User: The target is a head-tail adaptor protein from Bacilli.
Target sequence: MGKRAPVNRKNKPIQFVKVELKKDEYGDRVPTDISIFDCWSEFFSQSLATKTSTIGTIYENTVFFNIDEHHRRRVDPSHKIIFDNERYEILDIDYRPTEHDVRITAKLVK
Starting nanobody, the first template: QVQLVESGGGLVQAEGSLRLSCLVSGDYSRVYSQGWYRQAPGKQREFVARIDILGGTEYADSVRGRFTISKDNSKKTLYLQMGSLQPEDTAVYYCRLITYGSYWGQGTQVTVSS

Predicted complex (target, then binder):
């Protein structure tokens, strides 16, 4: 028999970035991602029922990232999330002390 | 995914004119600025002109008064009107789109004969 370790549901790495305009060799100001930190997250996409009910609202095509509560003060709504080579805009940051996490509601930005 | 395609290059005599076009296909949201750049054989690519989202323009000193940058957002097209062309304007001309990072076209050759 085996013993069973607790399932670690935070198995998706994500990166938090902020965007700064940096001047390049041509004198152009280029939006540049500046890394803030990386962490493990639990990722949720919307269920079919939720997708149907959110059509036409700001919550259409949103996802959730749950991260450990000790990151609570490291995130800000102006930050972006990079996950699986896709960029997400943060819509809401919800501290959930009973779950010991922070739930971030995000929306895919191409 | 964004693609830029330049057109309008060619061979022209000194003092002549050309109009370059750059068609943007794909995502046109979040554009910060657009511009034209050029690279002569054996030289580094250099800035020619840029236009921001508010229509503000900037030109390299070497082309000011001779070249005019403009755009048509409805057609996703950037233009460079080049007048009073001289042999030193001979180069491959590239358009650039600044978003999150930047995109370059493949270039169009401009050759000015004396």
């Amino acid at each position: 028999m085996g013993k069973r370790a607790p399932v670690n549901r935070k198995n998706k790495p994500i990166q938090f970035v902020k965007v700064e305009l940096k001047k390049d060799e041509y004198g152009d100001r280029v939006p540049t991602d500046i890394s803030i930190f990386d962490c493990w997250s639990e990722f949720f996409s919307q269920s079919l029922a939720t997708k149907t009910s959110t059509i036409g609202t700001i919550y259409e095509n949103t996802v959730f990232f749950n991260i450990d509560e000790h990151h609570r003060r490291r995130v800000d709504p102006s930050h972006k999330i990079i996950f699986d080579n896709e960029r997400y805009e943060i819509l809401d940051i919800d501290y959930r002390p009973t779950e010991h996490d922070v739930r971030i509601t995000a929306k895919l930005v191409k | 995914q964004v693609q830029l395609v330049e057109s309008g290059g060619g061979l022209v005599q000194a003092e002549g004119s050309l109009r370059l076009s750059c068609l943007v296909s794909g995502d046109y949201s979040r554009v910060y600025s657009q511009g034209w750049y050029r690279q002569a054989p054996g030289k580094q690519r250099e800035f020619v002109a840029r236009i921001d989202i508010l229509g503000g323009t900037e030109y390299a000193d070497s082309v000011r008064g001779r070249f005019t940058i403009s755009k048509d957002n409805s057609k996703k097209t950037l233009y460079l009107q080049m007048g009073s062309l001289q042999p030193e304007d001979t180069a491959v001309y590239y358009c650039r789109l600044i978003t999150y990072g930047s995109y370059w076209g493949q270039g169009t050759q401009v050759t000015v004969s004396s």
Structures and binding effects here all come from computation, and nothing has been measured. Take a variant with D27->T, Y32->S, R50->Q and Y100->F. The first two edits are in CDR1, the third in CDR2, the last in CDR3. What happens?

Reply: Computed binding goes down by a large margin, so the template stays as it is. In the template, the binder's R50 forms a salt bridge with the target's D28, and its side chain also hydrogen-bonds to the backbone of Y26. Y32 packs against L21 and R29, Y100 against V19 and R87, while D27 only grazes K110. The model can't place the variant with confidence, so its new contacts can't be read. A likely contributor is R50->Q, which removes the positive charge facing D28, but four edits came together and none can be blamed alone.

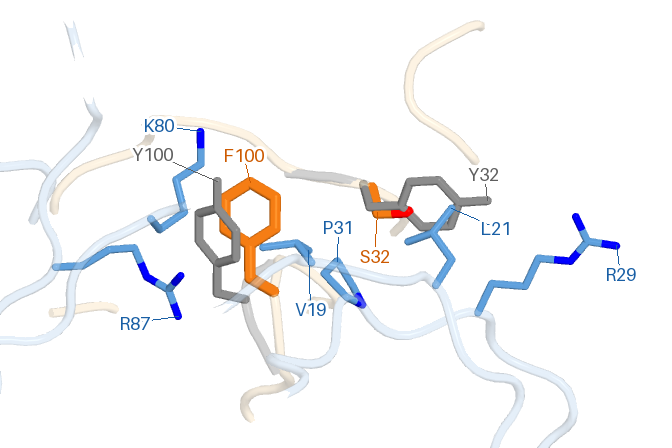
Close-up of Y32->S and Y100->F laid onto the earlier design's pose, with old side chains gray, new ones orange and the target's V19, L21, R29, P31, K80 and R87 blue. The close-ups each come from a single predicted structure, whose polar contacts are dashed; the discussion ignores those that don't recur across predictions.

User: What if CDR3 alone is edited, with Y100->H and G101->S?

Reply: The predicted effect is close to nil, and the template is kept. H100 still packs on the target's R87 but loses V19. S101 gives up G101's faint touch on V30 and P31, and the binder's unedited Y32 no longer packs on R29. Losses like these would normally point to a drop in computed binding, so the contacts don't explain the level result.

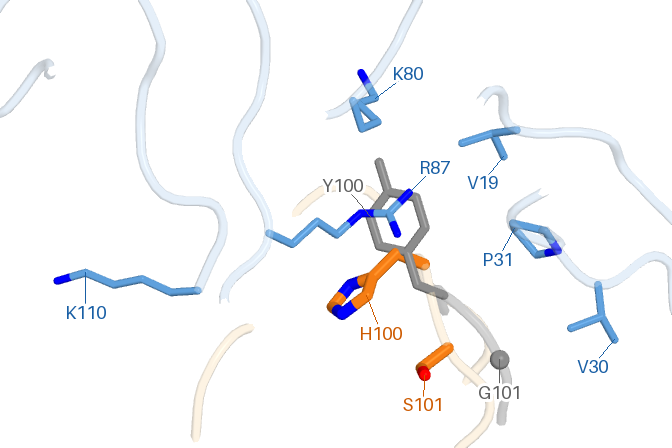
Close-up of Y100->H and G101->S near the target's V19, V30, P31, K80, R87 and K110.

User: And a smaller side chain at the first of those positions: Y100->S, with G101->A?

Reply: Again the prediction hardly moves, and the template stands. S100 merely grazes P31, where Y100 had packed on V19 and R87. A101 has no steady contact, Y32 loses R29, and Y37, a framework residue, loses its packing on D28. Perhaps Y100 contributes little in this template, since swapping it for a much smaller residue costs nothing visible.

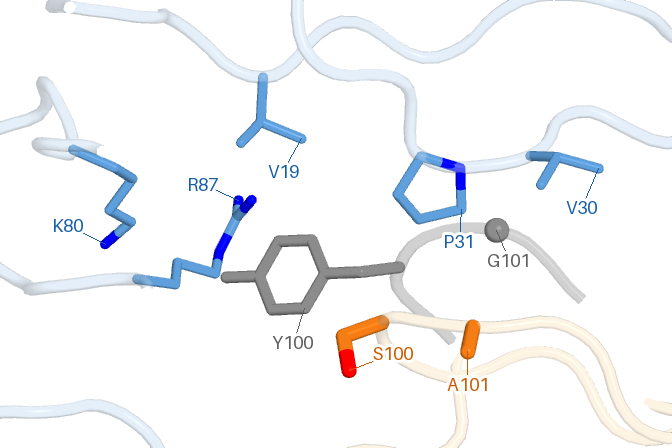
Close-up of Y100->S and G101->A near the target's V19, V30, P31, K80 and R87.

User: Now two asparagines, G56->N in CDR2 and G101->N in CDR3. What do they do?

Reply: Computed binding stays level, so the template is unchanged. Position 56 has no steady target contact before or after. N101 loses the glycine's light touch on V30 and P31, and Y32 again loses R29. Nothing gained or lost here seems to matter much to the model.

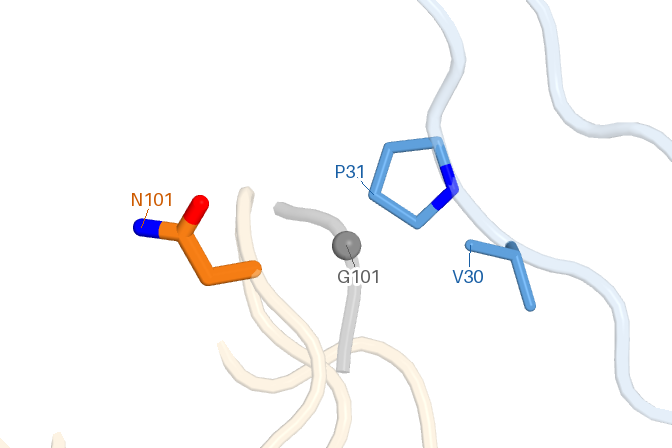
Close-up of G101->N near the target's V30 and P31.

User: Turn to CDR1, with R30->Y and Y32->F. How does that variant fare?

Reply: It comes out ahead in the prediction and becomes the template, carrying both edits forward. R30 had no steady contact, whereas Y30 packs on the target's V109. F32 keeps Y32's contact with L21 and trades R29 for P31. The likely reason is that aromatic side chains suit these nonpolar neighbors, though the pair was never split, so the credit is shared.

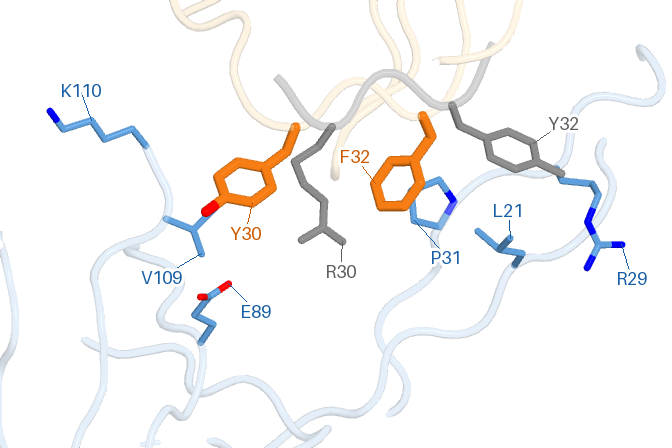
Close-up of R30->Y and Y32->F near the target's L21, R29, P31, E89, V109 and K110.

User: On that template, what do S33->V in CDR1 and R96->Y in CDR3 do?

Reply: The variant is far less likely to bind, by the model, and is dropped. R96 forms salt bridges with both D24 and D28 of the target, while S33 only brushes D28. No trustworthy pose remains for the variant. Tyrosine carries no positive charge to answer the two aspartates, which probably hurts, though S33->V may add to the damage.

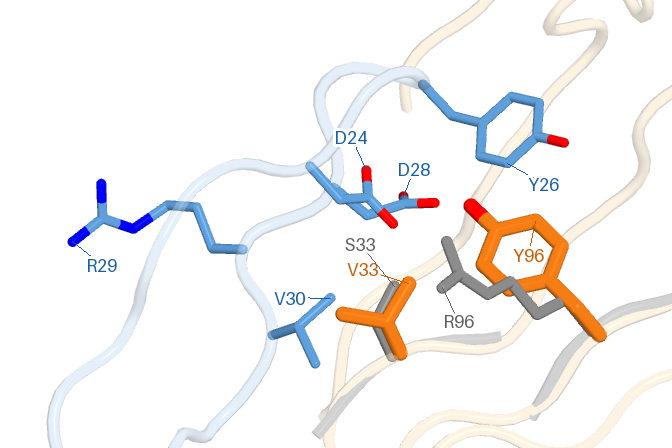
Close-up of S33->V and R96->Y laid onto the earlier design's pose, near the target's D24, Y26, D28, R29 and V30.

User: Suppose the charge is kept with R96->K, alongside F32->W, I98->A and T99->N. Does that hold up?

Reply: No, the predicted effect is strongly negative, and the template remains. Lysine keeps the positive charge, so charge loss can't be the explanation here. I98 packs on D28, V30 and P31, and cutting it down to alanine leaves less nonpolar surface, a plausible cost. F32 had packed on L21 and P31, and T99 had barely met P31. With the pose uncertain and four edits combined, the fault can't be assigned.

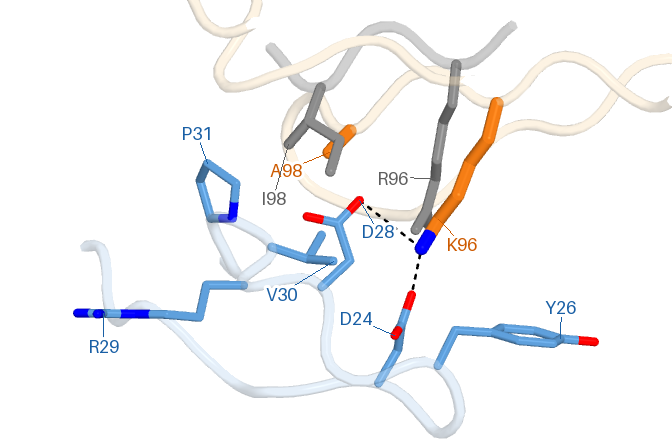
Close-up of R96->K and I98->A near the target's D24, Y26, D28, R29, V30 and P31.

User: What about G101->N with S102->N, both in CDR3?

Reply: Computed binding goes up, and both asparagines join the template. Yet neither position has a steady target contact before or after the edits, so the interface offers no explanation. G101->N made no difference earlier when paired with G56->N, which leaves open whether S102->N, the combination or the changed template matters.

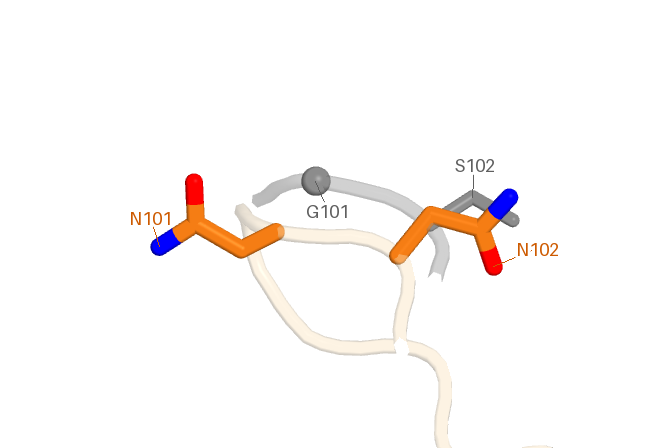
Close-up of G101->N and S102->N, with no target residue close enough to be drawn.

User: And R50->G in CDR2 together with Y100->D in CDR3?

Reply: This variant falls far behind in the prediction, so the template is retained. R50 still pairs with D28 and hydrogen-bonds to Y26's backbone, and Y100 now packs on V19, P31, R87 and V109. The model loses confidence in the pose once both change. Glycine has no side chain to replace R50's charge, a likely part of the loss, but the share due to Y100->D is unknown.

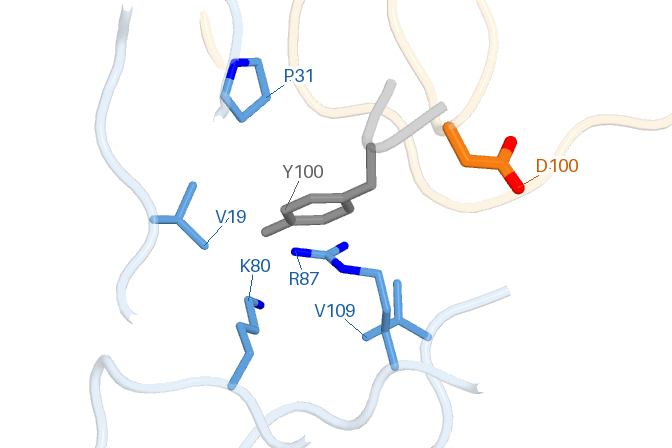
Close-up of Y100->D near the target's V19, P31, K80, R87 and V109.

User: Would a nonpolar residue do at that CDR3 position? Try Y100->I with T99->Y.

Reply: Computed binding drops sharply, and the template holds. Isoleucine should tolerate V19, P31 and V109, so polarity doesn't account for the result. T99 only grazed P31, and the much larger Y99 may be hard to fit. Without a dependable pose, that remains a guess.

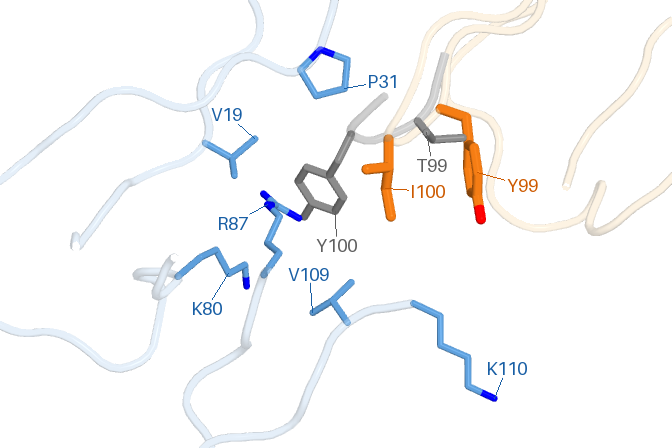
Close-up of T99->Y and Y100->I near the target's V19, P31, K80, R87, V109 and K110.

User: Next, four edits: S29->H and S33->G in CDR1, I53->K and T57->I in CDR2. What does the model make of them?

Reply: It puts the variant ahead, and all four edits enter the template. S29 had barely met K110. H29 packs on V109 and K110, its side chain hydrogen-bonds to K110's backbone, and the two backbones hydrogen-bond as well. Y30 gains its own backbone-to-backbone hydrogen bond with K110, and Y100 now packs there too. G33 loses a faint touch on D28, K53 just grazes L21, and I57 meets nothing. The larger, polar H29 is the likeliest source of the gain, though no variant isolates it.

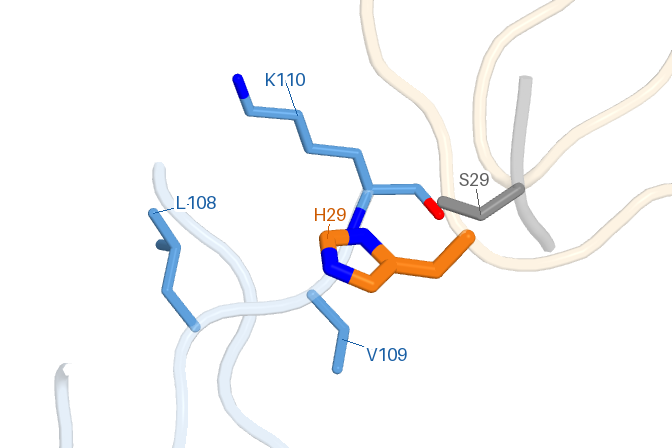
Close-up of S29->H near the target's L108, V109 and K110.

User: How does Y30->R in CDR1 with I98->E in CDR3 compare?

Reply: It is much less likely to bind, by the model, and the template stays. Y30 packs on V109 and hydrogen-bonds to E89 as well as to K110's backbone, while I98 packs on D28 and V30. The variant's pose can't be relied on. E98 would bring a negative charge beside D28, which probably repels, but Y30->R may also contribute.

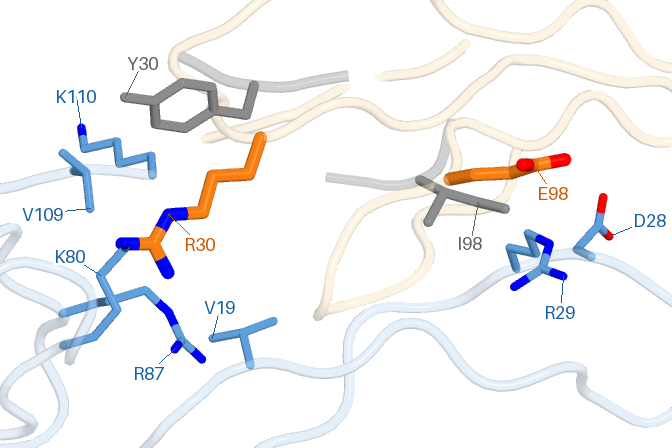
Close-up of Y30->R and I98->E laid onto the earlier design's pose, near the target's V19, D28, R29, K80, R87, V109 and K110.

User: And Y30->I with F32->K, both in CDR1?

Reply: The predicted effect is heavily negative, so neither edit is kept. This time the contacts can be read. I30 only brushes K110, losing E89 and V109. K32 holds on to P31 but not L21, a poor match for a charged side chain. H29 loses both hydrogen bonds to K110, and R50 stops packing on D28. The two edits together seem to loosen CDR1's hold, and their effects can't be separated.

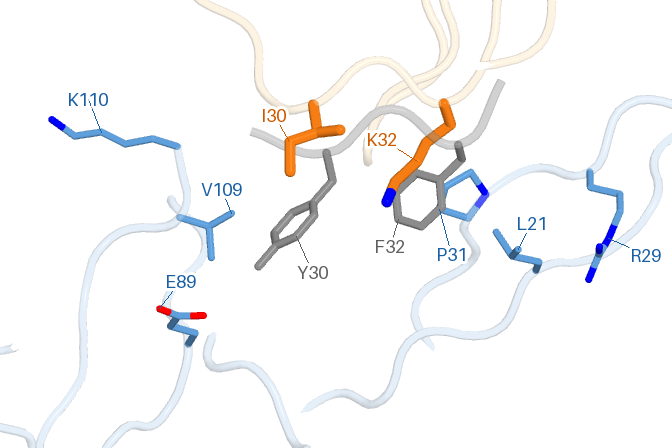
Close-up of Y30->I and F32->K near the target's L21, R29, P31, E89, V109 and K110.

User: Does a different aromatic work there? Consider Y30->W with R50->Q.

Reply: Computed binding falls a long way, and the template is unchanged. Tryptophan is aromatic too, but the test isn't clean, because R50->Q again strips the positive charge opposite D28. That loss is a sufficient suspect, so with no confident placement, W30 itself stays unjudged.

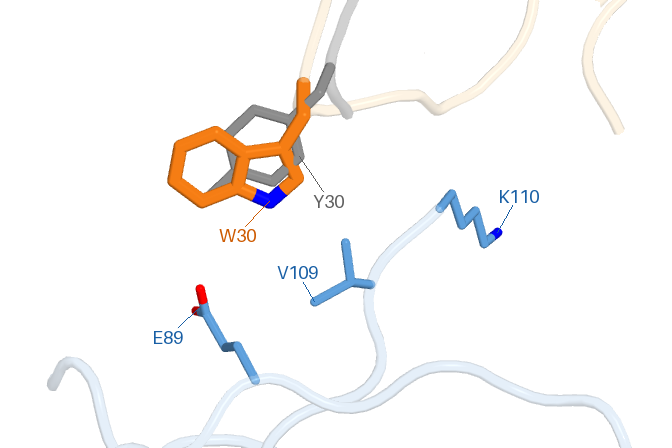
Close-up of Y30->W near the target's E89, V109 and K110.

User: What of H29->R, Y30->K, R96->M and Y100->Q, spread over CDR1 and CDR3?

Reply: The variant ends up far behind in the prediction and is set aside. It disturbs H29 and Y30 at V109 and K110, R96 at D24 and D28, and Y100, which spans V19, P31, R87, V109 and K110. Methionine can't form R96's salt bridges, a probable cost. The model offers no reliable pose to divide the blame among the four.

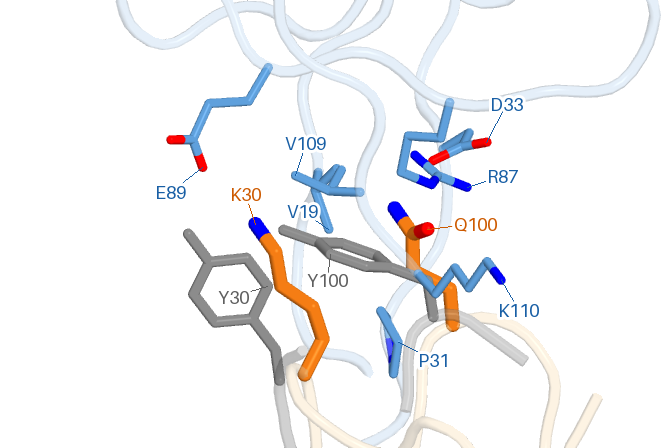
Close-up of Y30->K and Y100->Q laid onto the earlier design's pose, near the target's V19, P31, D33, R87, E89, V109 and K110.

User: Staying in CDR1, what about H29->S with F32->Y?

Reply: Computed binding goes down, plainly but not drastically, and the template is kept. S29 retains both hydrogen bonds to K110 and the packing on V109, but no longer packs on K110. Y32 still packs on L21 and P31. The smaller serine covers less of the target, which may explain the drop, though F32->Y could share in it.

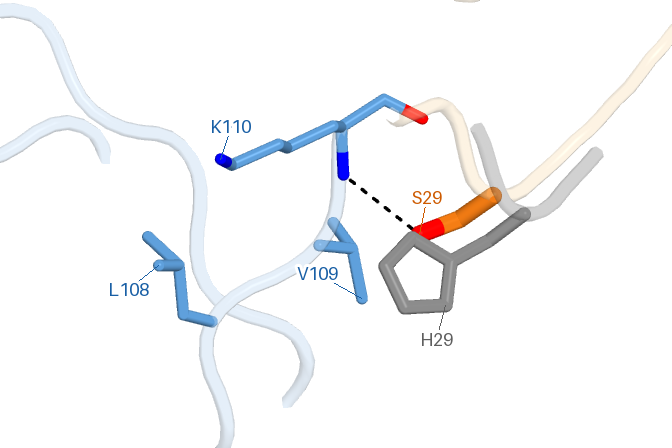
Close-up of H29->S near the target's L108, V109 and K110.

User: Which design leads overall, then?

Reply: The template carrying S29->H, R30->Y, Y32->F, S33->G, I53->K, T57->I, G101->N and S102->N. Its computed binding is far above the starting design's, with moderate confidence in the modelled interface.
Best design: QVQLVESGGGLVQAEGSLRLSCLVSGDYHYVFGQGWYRQAPGKQREFVARIDKLGGIEYADSVRGRFTISKDNSKKTLYLQMGSLQPEDTAVYYCRLITYNNYWGQGTQVTVSS

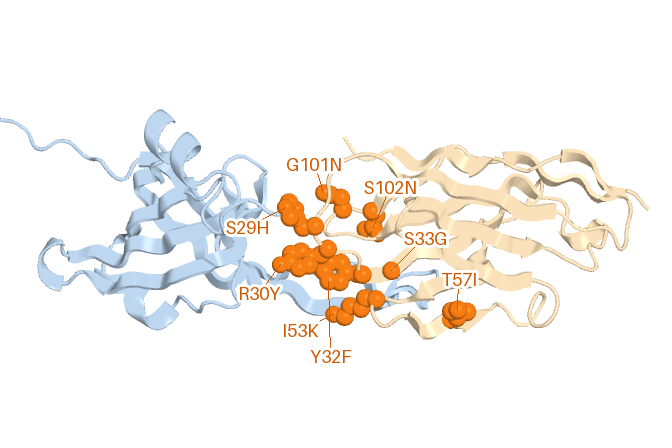
The whole complex, with the target pale blue, the binder pale orange and the side chains that differ from the start shown as orange spheres.

User: So what does this target want from a binder?

Reply: The predictions favor positive charge against the target's D24 and D28. Keep R50, because every variant that replaced it fell far behind, always alongside other edits. Keep R96 too: Y, M and even K came in losing combinations, so charge alone may not be enough. At position 98, a nonpolar side chain as large as isoleucine looks safest beside V30, and a negative charge near D28 is best avoided.

In CDR1, the predictions favor H29 and Y30 along V109 and K110, with Y30 also reaching E89, and a nonpolar aromatic, F32, over L21 and P31. Lysine at 32 looks unsuitable, though it was tried only with Y30->I, and W30 remains untested on its own. Y100 is less certain: H and S cost nothing early on, while F, D, I and Q all appeared in variants that fell far behind, each time with other edits. The framework residues Y37, R45 and W104 meet Y26, with Y37 also bonding to D28. They were never edited, so leaving them alone is simply the cautious choice. N101 and N102 are worth keeping, though their benefit has no explanation in the contacts.